A phenylalanine stood out from a greasy helix on the target, a flavodoxin-like domain-containing protein from Methanosphaera, with a glycine beside it and positive charges nearby. No assay was run: every structure and every effect on binding was a model's prediction.

The target sequence was: MMDLVVYYSRTENTKKVAECIKDELEADILEVKDKKNRSGPIQFLIGGFDALRGNDTTISYDAVDLKQYDTVYIGTPVWASRPAPAIVKFINENDFAGVNCVTFATMGGSGGEATTNVMNYAIISQGGSVDRSFSIAIKNDSDIEALTKEALENQ

The starting design, an 85-residue minibinder, was: NEEDEKDLKEMLEDPSEALDFLVFVRKEVKAGKIGREEALQGFKAVIRVLGKKSKEAALEFVRGLAERLGADDEFVQELAEVANQ

The two are predicted to dock like this:
């Protein structure tokens, strides 16, 4: 069986990490899109507020059977030390029974562990298991591919 | 822009909760975890929405921020200017 990478990205950072994981593992990839517009400074605040409150959102993604994969990697940006609402919605609306996951978060500085912990509890609540979690701090001059490869190797 | 204003008004339905959230965001900016300019522009939008309701509402919110962050805080000073417009 094959691996899958599932991600939401507001900017390009989480997308680039997910694409690197896909290439390194020869995995399938699935983008979860948030139907709410998250662009601009006002929606920056609203996004963080929604993430903190656990507010729901509407999402779209290609049909998937999570149970056919060996490992499902699930990635989010860190928003207010929490996962983006789109990823929480994805987890809460899917059956994870028998699904083994690895969670990851992309951050500017910190909050990654708190973020992946929220995802992990949500996955477990949906019947899944989490093998491990990792976070990648990304700055303007970061080599995202190198950071991602290092995170995948540091088990 | 009308969806943005609607969302801000919903957040501001509980001004105390909104105030706590903006204090949290400001602390995240100070810690270097999130971008200063995007946050500042969002804060200014909050003050402008309150100001459409009344100047007093905007000033009261800025006073709440000053109480928690200090009157010398750079965001507080900039937001006070917006509230007086």

That phenylalanine, Phe49, shared the target helix with Pro41, Ile42, Phe44, Leu45, Ile46, Gly48 and Leu52. Three binder helices gathered around it, while acidic side chains reached the target's Arg10, Lys36 and Arg53. Each variant was made from the best binder so far, the working design, and compared with it.

Swapping in serine in place of Glu17, valine in place of Phe21 and alanine in place of Glu38 left a weaker predicted binder. The glutamates' salt bridges to target Arg53 and Arg10 disappeared, and valine fell short of target Leu52. Binder Asp14 took over the Arg53 bridge, apparently without covering the combined losses.

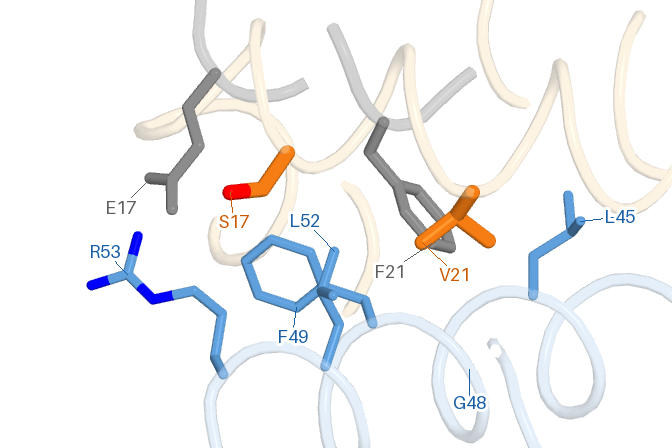
Valine in place of Phe21 and serine in place of Glu17 near target Phe49 and Arg53, with old side chains gray, new ones orange and target residues blue. These views use one predicted model apiece and draw its polar contacts as dashes; the discussion ignores those that don't recur across predictions.

Next came aspartate in place of Glu3, glutamine in place of Asp7 and alanine in place of Leu8, and the computed verdict was a greatly impaired binder. No reliable complex emerged. The original residues, all in the first helix, had paired with target Lys36 and covered Ile42 and Ile46.

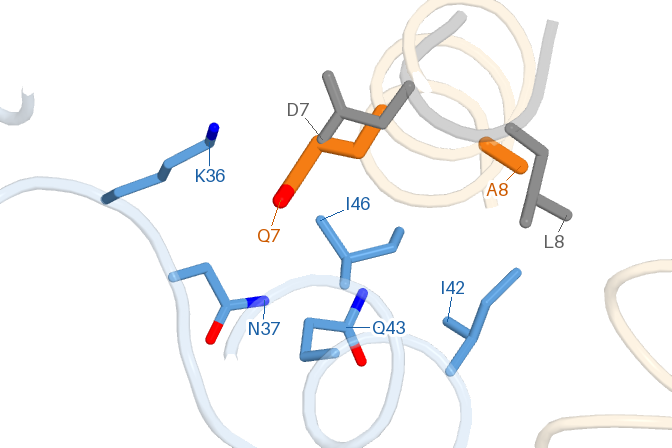
Glutamine in place of Asp7 and alanine in place of Leu8, near target Lys36 and Ile42.

Carrying proline in place of Ser16, glycine in place of Lys33 and isoleucine in place of Leu69, the binder was predicted to bind much like the working design, which stayed. Loop residue 33 lost its hydrogen bond to target Ser110, while binder Glu28 gained one. The other replaced positions had no lasting target contact.

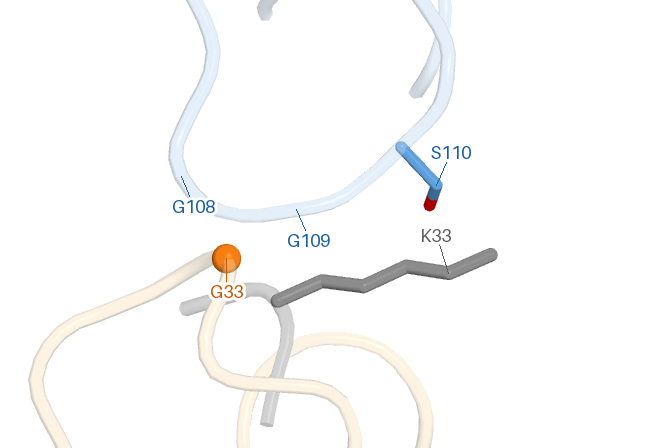
Glycine in place of Lys33, near target Ser110.

With proline in place of Glu3, arginine in place of Glu38 and serine in place of Ala45, modelled binding was far weaker. The binder could not be placed with confidence. Arginine may have repelled target Arg10, the glutamate's former partner, but contacts with target Lys36 and Ile42 were also at stake.

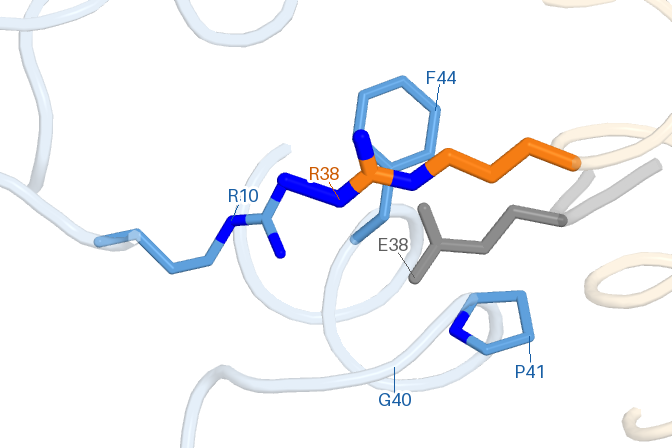
Arginine in place of Glu38, near target Arg10 and Phe44.

Given methionine in place of Phe21, the binder was expected to hold the target far more weakly. From the second helix, the ring had lain across target Leu45, Gly48, Phe49 and Leu52; methionine met only Gly48 and Ala80. Glycine leaves a hollow on a helix, which a flat ring probably filled better than a flexible chain.

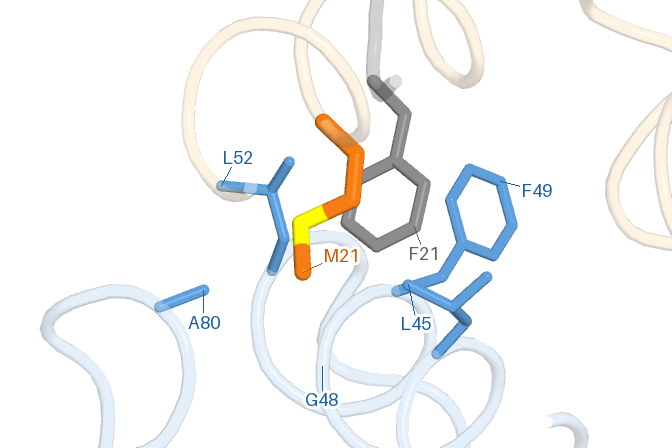
Methionine in place of Phe21, near target Gly48 and Ala80.

Putting tryptophan in place of Gln41 made a weaker predicted binder. This third-helix position kept its contact with target Pro41 and added Ile42, so the contacts did not explain the loss.

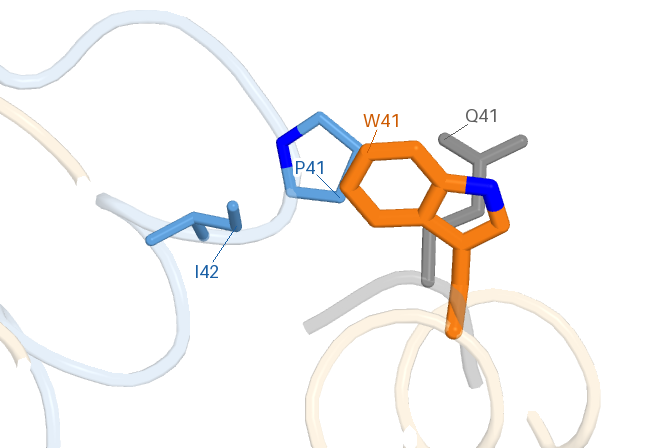
Tryptophan in place of Gln41, near target Pro41 and Ile42.

For tyrosine in place of Phe21, the computed verdict was an improved binder. The ring gave up target Leu52 but still covered Leu45, Gly48 and Phe49, and now hydrogen-bonded to the backbone of Leu45 and Phe49. The added hydroxyl plausibly anchored it. This became the working design.

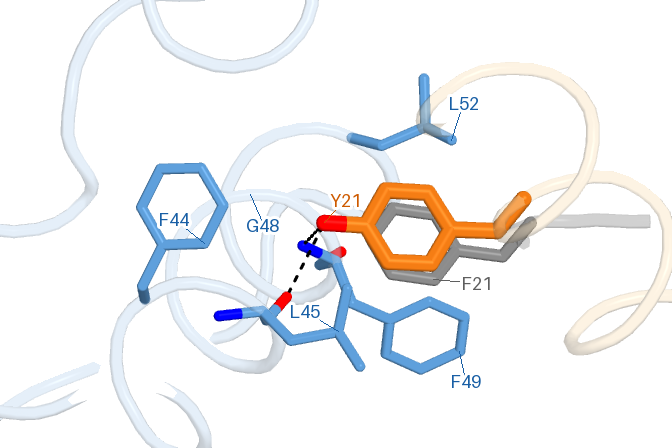
Tyrosine in place of Phe21, near target Leu45, Gly48 and Phe49.

Carrying glutamate in place of Asp4, aspartate in place of Met11 and leucine in place of Phe24, the binder bound far worse in the model. It found no dependable position. Methionine had rested against target Ile46 and Phe49, where burying a charge was probably costly, though the other replacements may have contributed.

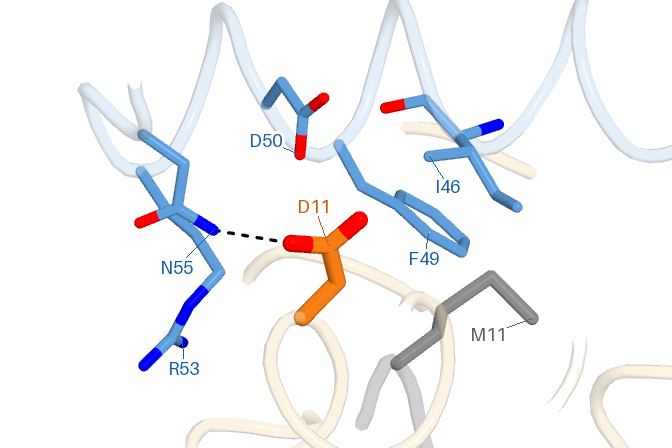
Aspartate in place of Met11, near target Ile46 and Phe49.

With leucine in place of Tyr21, predicted binding was far weaker. Leucine still touched target Leu45, Gly48 and Phe49, but the backbone hydrogen bonds vanished and binder Glu17 came away from Phe49. Greasiness alone seemed insufficient here.

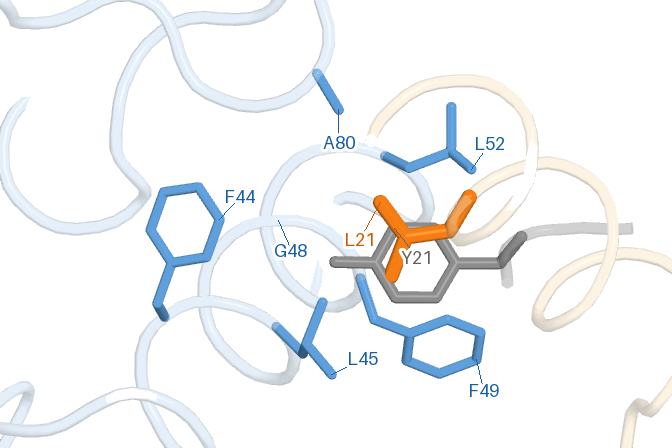
Leucine in place of Tyr21, near target Leu45, Gly48 and Phe49.

Given only glycine in place of Lys33, the binder was expected to hold the target about equally tightly. Glycine lost the hydrogen bond to target Ser110 and merely grazed Gly108 and Gly109, suggesting that lysine had added little. The replacement was not kept.

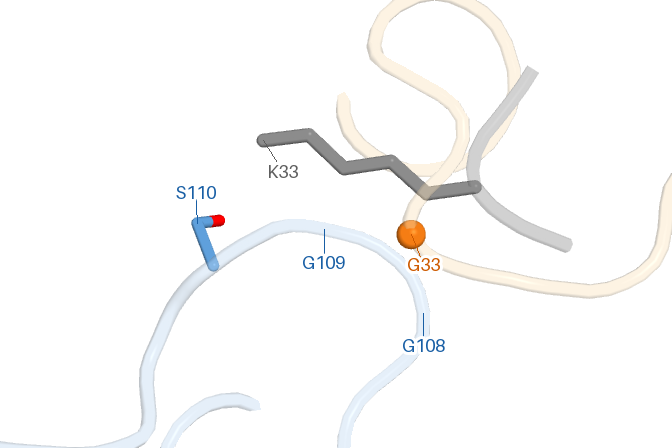
Glycine in place of Lys33, near target Gly108, Gly109 and Ser110.

Swapping in valine in place of Glu17, phenylalanine in place of Tyr21 and arginine in place of Ala66 left a weaker predicted binder. The salt bridge to target Arg53 and the tyrosine's hydrogen bonds went together, and either loss could have mattered. Position 66 stayed clear of the interface.

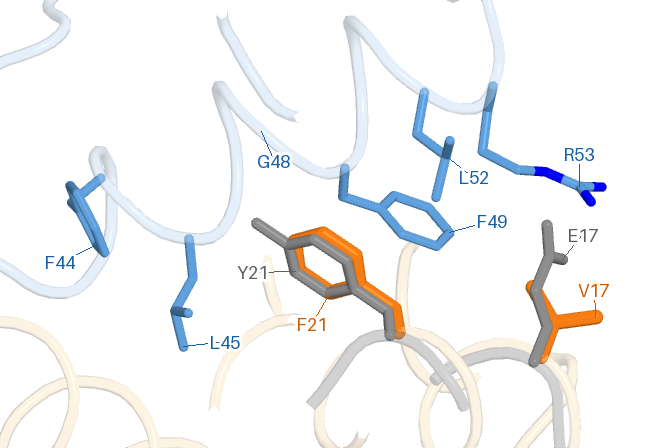
Phenylalanine in place of Tyr21 and valine in place of Glu17, near target Phe49 and Arg53.

For tyrosine in place of Asp7, the computed verdict was a greatly impaired binder. The ring leaned on target Lys36 and Ile46, but that apparently could not make up for aspartate's salt bridge to Lys36 and hydrogen bond to Gln43.

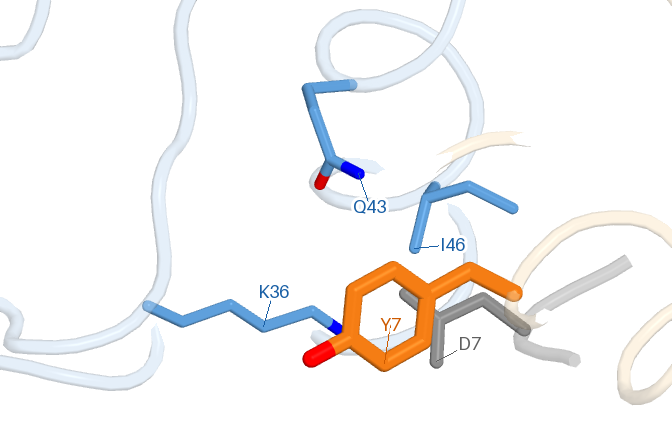
Tyrosine in place of Asp7, near target Lys36, Gln43 and Ile46.

Carrying asparagine in place of Asp7, the binder was predicted to bind worse. Similar in shape but neutral, asparagine kept the contacts with target Gln43 and Ile46 and lost only the Lys36 salt bridge. That pointed to the charge itself as useful.

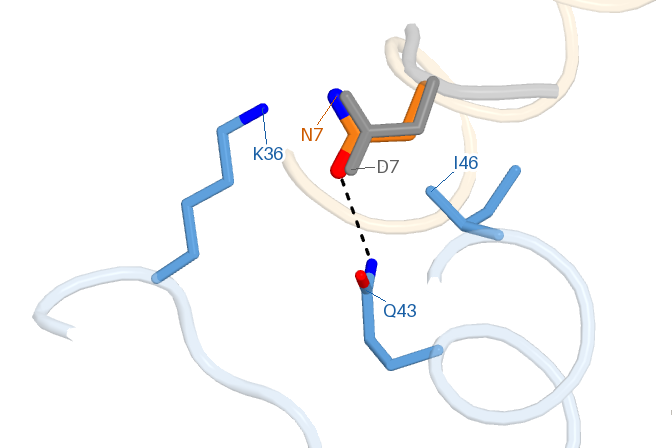
Asparagine in place of Asp7, near target Lys36, Gln43 and Ile46.

With lysine in place of Leu8, tyrosine in place of Glu17 and tryptophan in place of Tyr21, modelled binding was far weaker. No trustworthy arrangement appeared. A charge beside target Ile42 and Ile46, a missing partner for Arg53 and crowding over Gly48 were all possible causes.

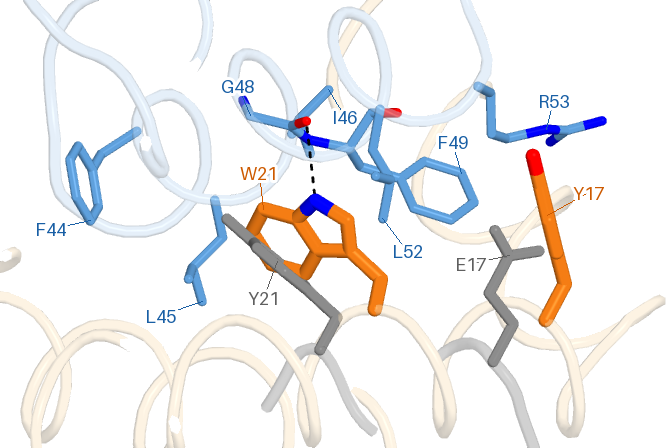
Tryptophan in place of Tyr21 and tyrosine in place of Glu17, near target Gly48, Phe49 and Arg53.

Given histidine in place of Asp4, leucine in place of Tyr21 and phenylalanine in place of Ala45, the binder was expected to hold the target far more weakly. Its placement was uncertain. Leucine had already been very costly alone, so little could be learned about the other positions, both previously against target Ile42.

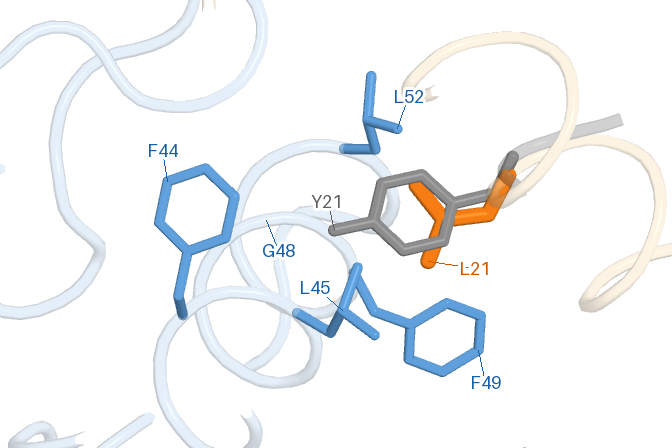
Leucine in place of Tyr21, near target Leu45 and Phe49.

Swapping in valine in place of Glu17, phenylalanine in place of Tyr21 and glutamate in place of Gln41 left a weaker predicted binder. Binder residue 41 still met target Pro41, so suspicion again fell on the lost bonds to target Arg53 and the helix backbone.

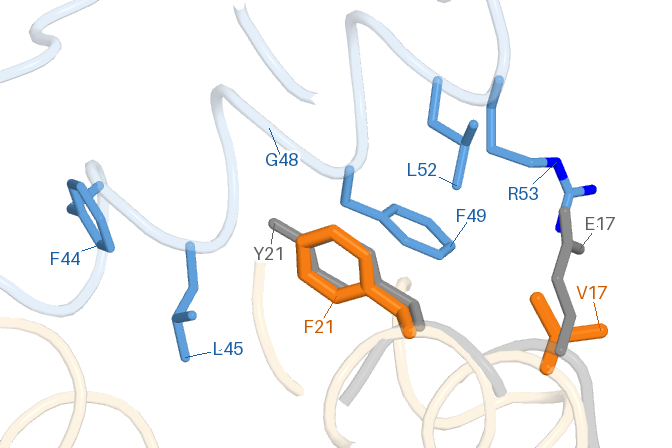
Phenylalanine in place of Tyr21 and valine in place of Glu17, near target Leu45, Phe49 and Arg53.

For tryptophan in place of Phe43, the computed verdict was an impaired binder. Phenylalanine, in the third helix, had pressed against target Leu45, whereas tryptophan only brushed it. Perhaps the larger ring could not settle into the same space.

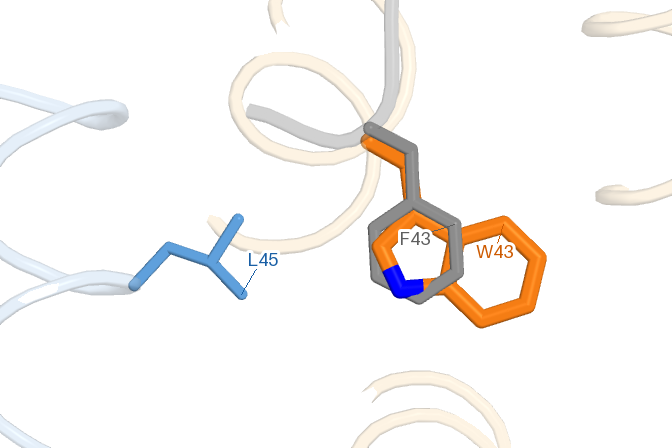
Tryptophan in place of Phe43, near target Leu45.

Carrying serine in place of Asn1, alanine in place of Val29 and glutamate in place of Lys33, the binder was predicted to bind better. Glutamate nestled against target Gly108 and Gly109 and hydrogen-bonded to the backbone of Gly109 and Ser110, as well as the Ser110 side chain, while binder Leu8 let go of target Ile46. Backbone amides in a glycine-rich loop suit a carboxylate, making glutamate the likeliest contributor, though it was never tried alone. Neither of the other replaced positions made lasting target contact. All three replacements were kept.

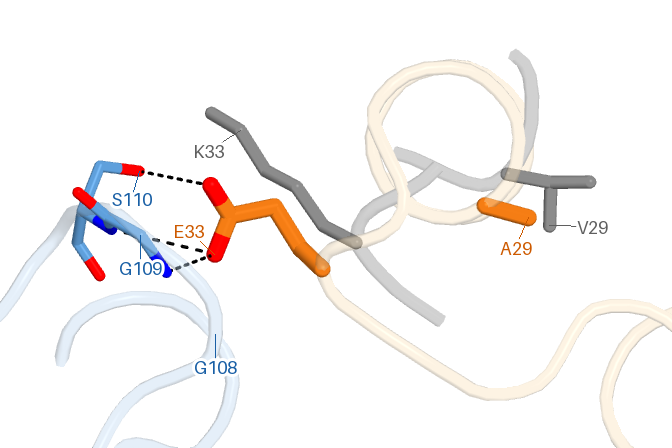
Glutamate in place of Lys33 and alanine in place of Val29, with target Gly108, Gly109 and Ser110.

That variant, with Ser1, Tyr21, Ala29 and Glu33, was the best overall, predicted to bind far better than the starting design.

Its sequence was: SEEDEKDLKEMLEDPSEALDYLVFVRKEAKAGEIGREEALQGFKAVIRVLGKKSKEAALEFVRGLAERLGADDEFVQELAEVANQ

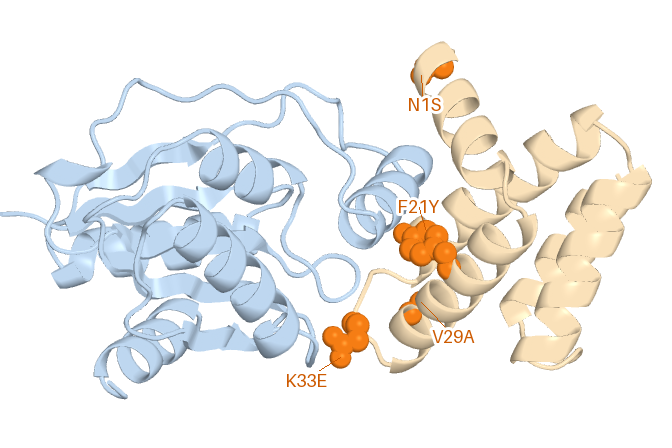
The final complex, with the target pale blue, the binder pale orange and side chains that differ from the start as orange spheres.

So what did this target want? The predictions favored an aromatic ring at binder position 21, over target Gly48, preferably a tyrosine that also bonded to the backbone. They favored aspartate at 7 for target Lys36 and Gln43. On evidence from combined replacements only, they also favored glutamates at 17, 38 and 33, facing target Arg53, Arg10 and the glycine-rich loop, and hydrophobic side chains at 8 and 11. They went against methionine or leucine at 21, removing the charge at 7, and tryptophan at 41 or 43. The preferred binder covered the greasy helix with closely fitting side chains and met its edges with acids.